Side-chain substitutions in a minibinder for a Rubrobacter regulator

The target is a BadM/Rrf2 family transcriptional regulator from Rubrobacter.

Target sequence: MYFGHALFLEGQRRMRLELSSEGRYALRALIYLARVNRRVTADTISADTGIPRRLLARVLAKLSRARLVRSSEGRGGGSELARSPEQITLREAVEAIEGPFEVTRCIMEERACGTGAPCAMHEAWEEGQEAILDYLQGQTLSEFVSQTAAAVRPEG

Starting binder: SERERNIARYRARLDALEIRFAALKRRYAGSLSPGQQRELADRHDTWLRTGRSLLDFFEEIAQ

Here is the predicted structure of the unmutated complex.
């Protein structure tokens, strides 16, 4: 029976551990904002990170919808982290950009464990999923903010 | 650094998983159809490859 498989195949949502180009730019912008820890204009973010201005606008909108960034328009406007870096896990950041991780899927076709693919294979599969998620959940954006208030370098 | 040690720890977990999974795949090869073997390999390789790619990205962007 393909219960988990069928749900996964019917949706456009796929468990994606590999970041898209937009996702990489979004994480760069997010980490930049964590490092500077203040409101910054889109022009300054673009200049300091190397993210093209049009793409940056799309990225910041996505991060704002995910409540990771707070933006304001007009004079004195700009973007900043919506929460402190210690409050944003890497899992939350990646899922905001790429979508939620699907971790309930069995490595074999949703057959009951122990019918053909032994429980040991199921356990190894779960461990692999857990290893990646443990890393993302166990780290926050503060891991990218140094004690000396890091100087953020442009990409490239 | 603490970040570098964490990344190394999780790389080691993925490396150990790759070895363990290869052994399990070999042990149960006679119990799997060719289609099941391809599906198993595809899912396992995808998780390992993409997990390593994520760790690579976070290691790179830390600069």
């Amino acid at each position: 029976m393909y219960f988990g498989h069928a749900l996964f195949l019917e949706g456009q949502r796929r468990m994606r551990l590999e970041l898209s180009s937009e996702g990489r730019y979004a994480l760069r912008a997010l980490i930049y904002l964590a490092r500077v820890n203040r409101r910054v204009t889109a022009d300054t973010i673009s200049a300091d990170t190397g993210i093209p201005r049009r793409l940056l606008a799309r990225v910041l909108a996505k991060l704002s919808r995910a409540r990771l960034v707070r933006s304001s328009e007009g004079r004195g406007g700009g973007s900043e982290l919506a929460r402190s870096p210690e409050q944003i896990t890497l899992r939350e950041a990646v899922e905001a950009i790429e979508g939620p991780f699907e971790v309930t899927r069995c490595i074999m076709e949703e057959r009951a464990c122990g019918t053909g693919a032994p429980c040991a294979m199921h356990e190894a599969w779960e461990e692999g999923q857990e290893a990646i998620l443990d890393y993302l959940q166990g780290q926050t954006l503060s891991e990218f903010v140094s004690q000396t208030a890091a100087a953020v370098r442009p990409e490239g | 650094s603490e970040r570098e040690r964490n990344i190394a720890r999780y790389r080691a977990r993925l490396d150990a998983l790759e070895i363990r999974f290869a052994a399990l795949k070999r042990r149960y090869a006679g119990s799997l159809s060719p289609g099941q073997q391809r599906e198993l390999a595809d899912r396992h390789d995808t998780w390992l490859r993409t997990g390593r790619s994520l760790l690579d990205f976070f290691e790179e962007i830390a600069q």

All structures and effects of sequence changes described here are computed predictions, not measurements.

Step 1. What does F57R do in the binder's second helix?

Prediction: The modelled interaction gets weaker. Phenylalanine lies against target L19, R24 and L27, whereas arginine keeps only R24. Losing the leucines and bringing like charges together probably both hurt. The starting design remains the parent, the best so far, on which the next substitution is made.

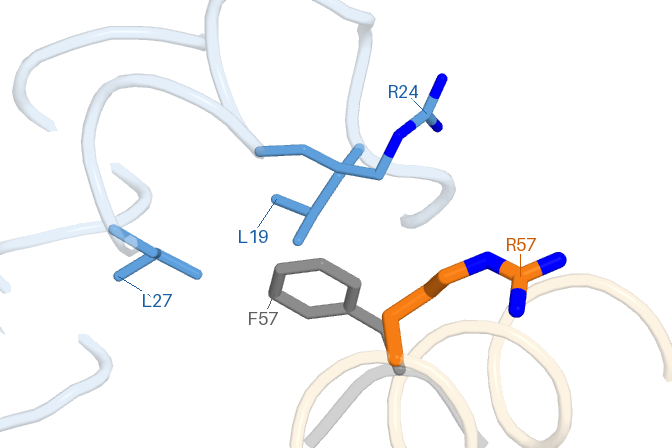
F57R beside target L19, R24 and L27, with the old side chain gray, the new one orange and target residues blue. The close-ups each come from a single predicted structure, whose polar contacts are dashed; the text goes by what most predictions agree on, which may be fewer bonds.

Step 2. How does W47F, also in the second helix, fare?

Prediction: This variant is predicted to bind far better and becomes the parent. Phenylalanine keeps tryptophan's contacts with target L17 and W125 and adds M15, G128 and Q129. The smaller ring seems to settle more snugly against the target helix.

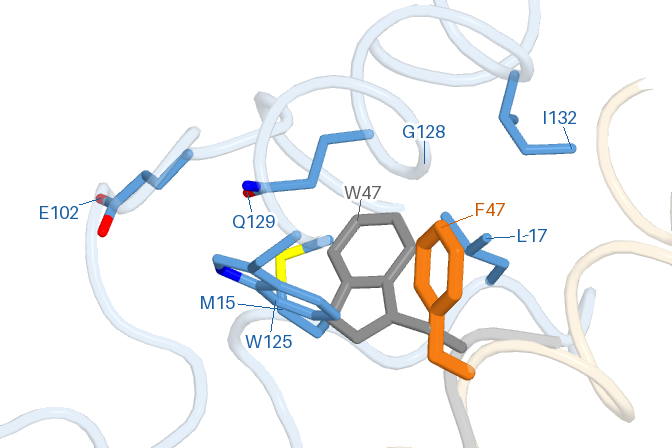
W47F with target M15, L17, W125, G128 and Q129.

Step 3. What happens with T50E, one turn further along?

Prediction: The modelled interaction gets stronger, and E50 is carried forward. Like threonine, glutamate touches target L17 and E18 and hydrogen-bonds to the L17 backbone. It also forms a salt bridge with target R14, which plausibly outweighs repulsion from nearby E18.

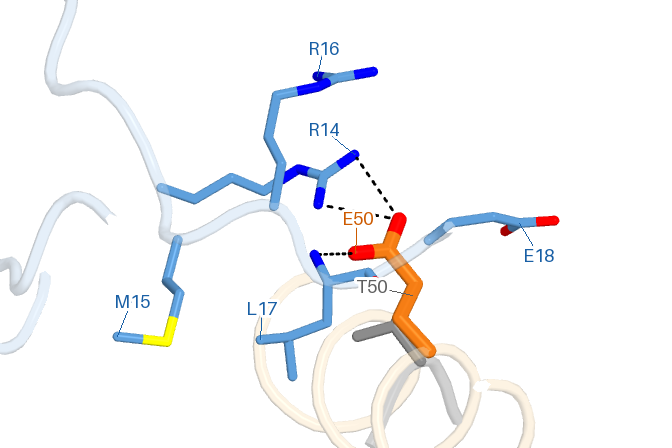
T50E with target R14, L17 and E18.

Step 4. What is the effect of E39W in the second helix?

Prediction: It is expected to weaken binding, so the parent stays. Glutamate rests against target F8 and I107, while tryptophan meets Q12 and M108 instead. Binder R43 also loses a hydrogen bond to the target Q12 backbone, suggesting that the bulky ring disturbs its neighbours.

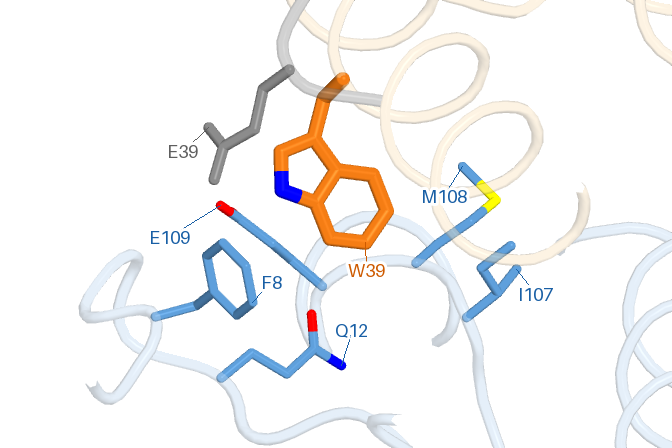
E39W with target F8, Q12, I107 and M108.

Step 5. What if F47W restores tryptophan, now alongside binder E50?

Prediction: The design is predicted to bind worse, and F47 stays. Tryptophan retains target L17, W125 and Q129 and picks up M15, but loses G128. Glycine lets a ring approach the helix backbone closely, and phenylalanine again appears to fit that space better.

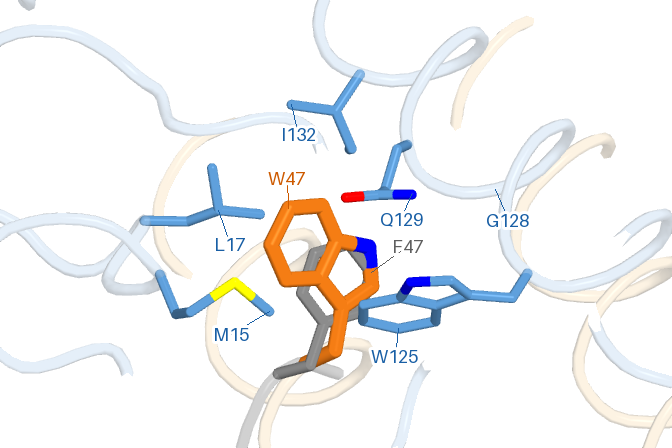
F47W with target M15, L17, W125, G128 and Q129.

Step 6. How does L54V in the second helix compare with the parent?

Prediction: The modelled interaction weakens, and leucine is retained. Leucine reaches target L19 and L136, whereas valine touches only target L17. Both side chains are hydrophobic, but valine is probably too short to span the gap.

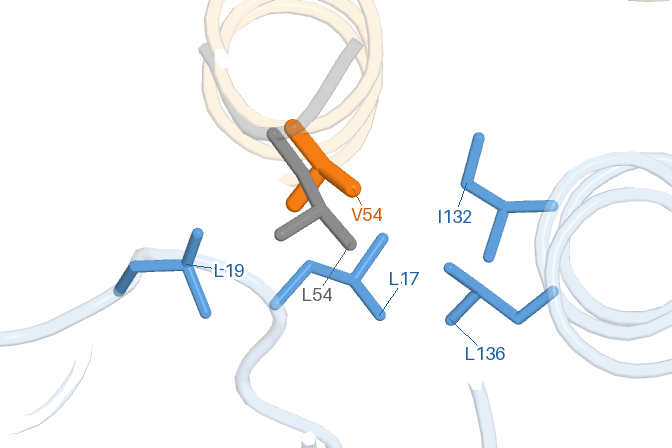
L54V with target L17, L19 and L136.

Step 7. What does L14Q do in the binder's first helix?

Prediction: Computed binding is about the same, and the parent keeps leucine. A nonpolar contact with target I132 gives way to a hydrogen bond with the target G128 backbone. The one may compensate for the other.

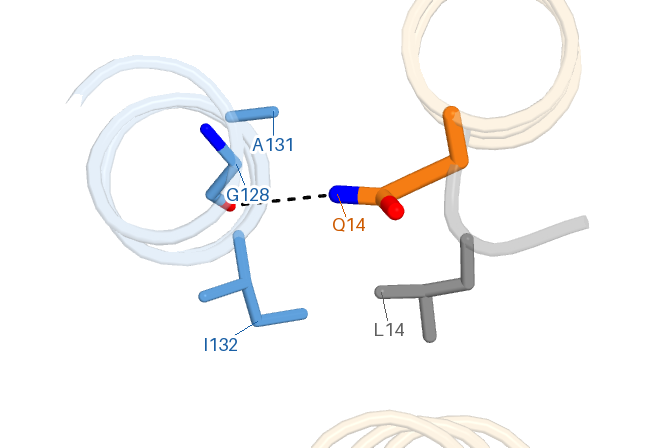
L14Q with target G128, A131 and I132.

Step 8. What follows from F57M in the second helix?

Prediction: The substitution is predicted to weaken binding and is dropped. Methionine touches target L19, R24 and L27 just as phenylalanine does, so these contacts do not explain the result. A flat, rigid ring may cover the patch better than a flexible chain.

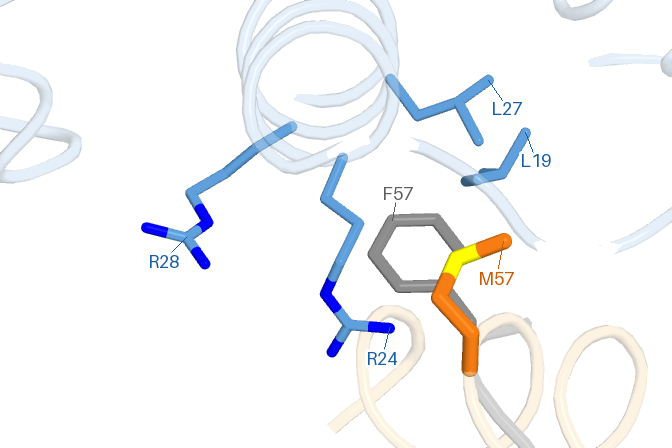
F57M with target L19, R24, L27 and R28.

Step 9. How does A8E in the first helix fare?

Prediction: The modelled interaction is essentially unchanged, and alanine stays. Neither side chain makes lasting contact with the target, which probably explains why the added charge matters so little.

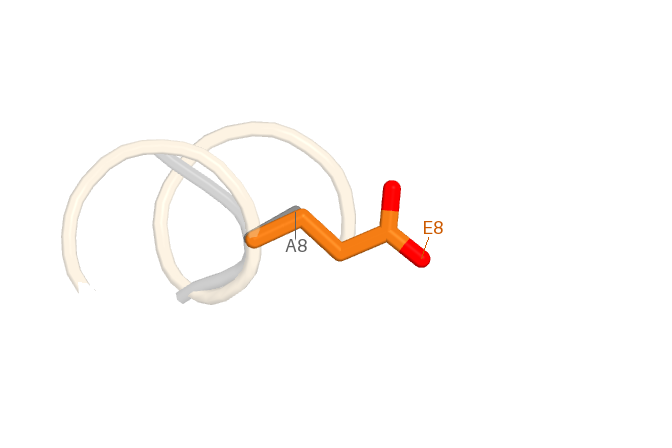
A8E, with no target residue near enough to draw.

Step 10. What happens with L54Y in the second helix?

Prediction: This variant is expected to bind worse and is set aside. Tyrosine keeps target L19 and L136, adds V94 and L17, and hydrogen-bonds to the L17 backbone. However, binder E50 loses its salt bridge with target R14. Accommodating the larger ring may cost more than its extra contacts return.

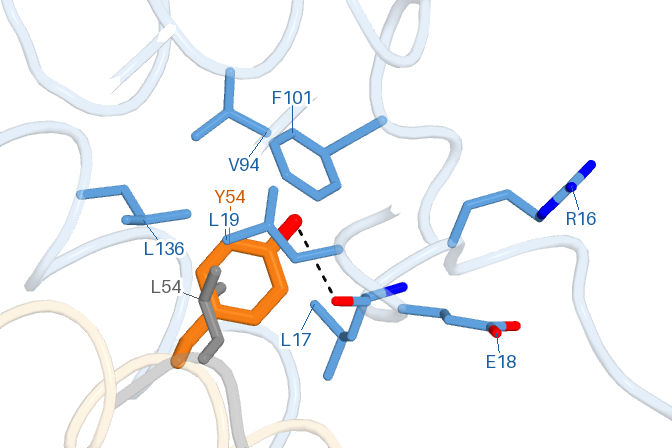
L54Y with target L17, L19, V94 and L136.

Step 11. What is the effect of F57D, one turn along?

Prediction: The modelled interaction gets far weaker, so F57 remains. Aspartate stays near target L19 and R24 but loses L27. Although its charge complements R24, no salt bridge appears. A short, charged group probably pays heavily for shedding water beside these leucines.

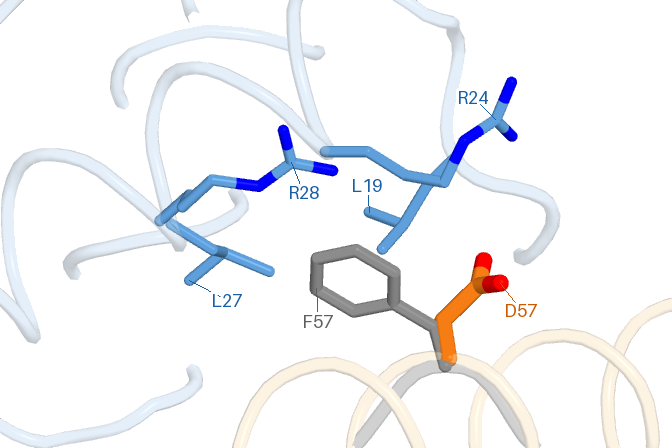
F57D with target L19, R24, L27 and R28.

Step 12. What does Y10T do in the first helix?

Prediction: It is predicted to strengthen binding, giving a new parent. Tyrosine lies across target A131, D134 and Y135, while threonine touches only Y135. Binder N6 now meets Y135 too, and binder L40 regains target I107. The contacts offer no clear explanation, though removing bulk may let the helices seat better.

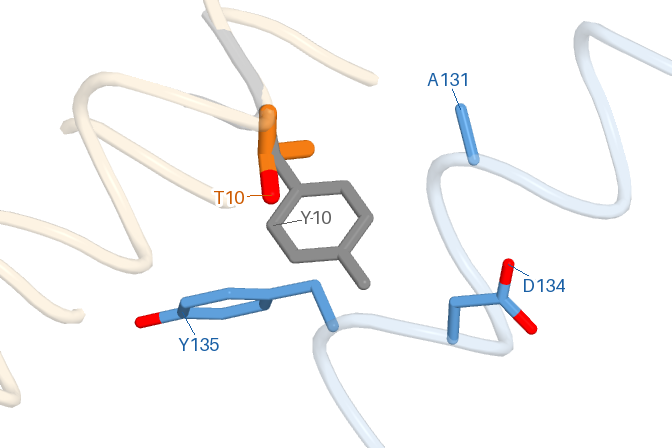
Y10T with target A131, D134 and Y135.

Step 13. How does E2H, near the binder's N-terminus, compare?

Prediction: Expected binding hardly changes, and E2 is kept. Glutamate only grazes target E143, whereas histidine rests against it and forms a hydrogen bond. Meanwhile binder R3 loses its hydrogen bond to the E143 backbone, so gain and loss may cancel.

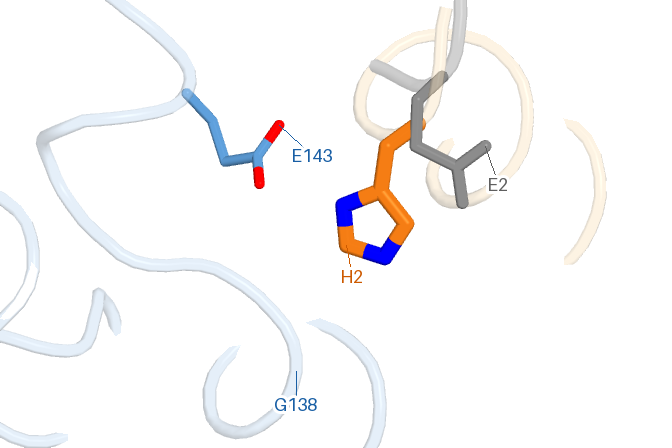
E2H with target G138 and E143.

Step 14. What follows from I7V in the first helix?

Prediction: The modelled interaction holds about level, and the parent is unchanged. Both side chains touch target Y135, so isoleucine's extra carbon seems dispensable here.

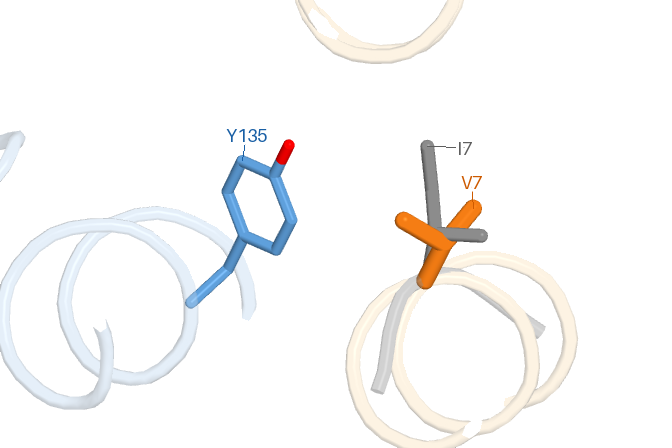
I7V with target Y135.

Step 15. What happens with L14K in the first helix?

Prediction: The design is predicted to bind far worse, so leucine stays. Lysine gives up target I132 and finds no steady partner, while binder L17 and R20 both lose target A124. A charge seems poorly suited to this largely nonpolar stretch of the target helix.

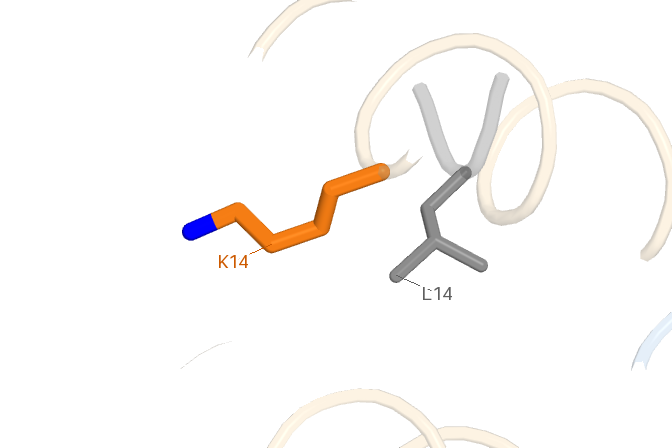
L14K, with the old binder laid onto the new pose and no target residue near enough to draw.

Step 16. What does the opposite charge, L14E, do?

Prediction: The modelled interaction gets far weaker, and the substitution is dropped. In place of leucine's contact with target I132, glutamate touches and hydrogen-bonds to target Y135. The binder shifts, and its R3 leaves target E143 and F144. Since neutral glutamine is tolerated, albeit in an earlier parent, charge is a likelier cause than polarity alone.

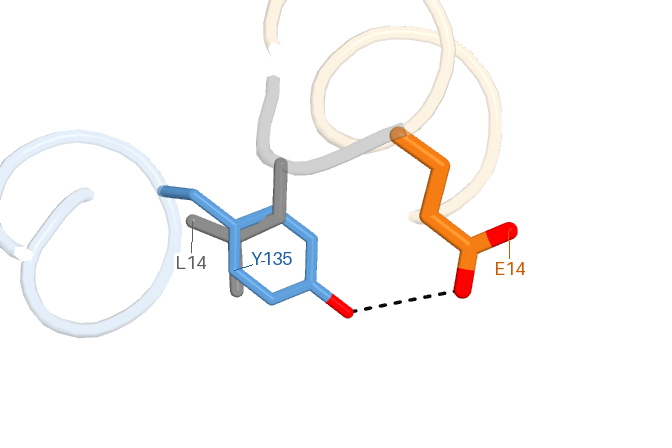
L14E with target Y135, the old binder laid onto the new pose.

The best design overall carries W47F, T50E and Y10T and is predicted to bind far better than the start, with a confidently modelled interface.

Final binder: SERERNIARTRARLDALEIRFAALKRRYAGSLSPGQQRELADRHDTFLREGRSLLDFFEEIAQ

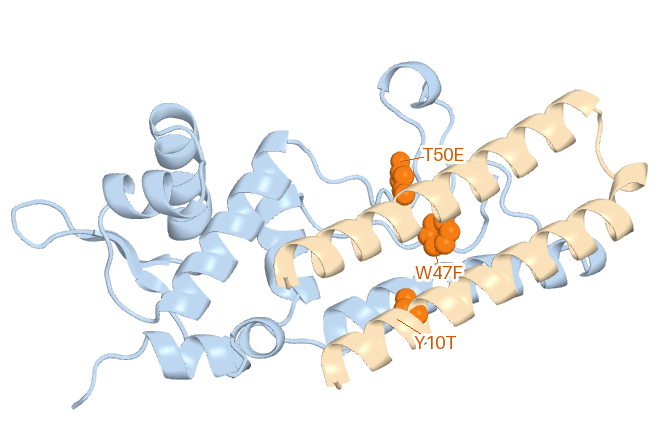
The whole final complex, with the target pale blue, the binder pale orange and side chains that differ from the start as orange spheres.

For this target, the predictions favor a carefully sized hydrophobic face on the binder's second helix. Position 47 prefers phenylalanine to tryptophan against target W125 and G128. Position 54 prefers leucine to valine or tyrosine between target L19 and L136. Position 57 prefers phenylalanine against target L19, R24 and L27. Binder F58 and I61 extend this face toward target F144, though neither is varied here. Beside it, glutamate at position 50 is favored, pairing with target R14.

On the first helix, the predictions favor threonine over tyrosine at position 10, next to target Y135, and an uncharged side chain at position 14, near target I132. Binder R13 and R20, also untested, form salt bridges with the target's acidic D134, E123 and E127. Positions 2, 7 and 8 tolerate the substitutions tried. The modelled results argue against tryptophan at binder position 39 and, above all, against a charge of either sign at positions 14 and 57.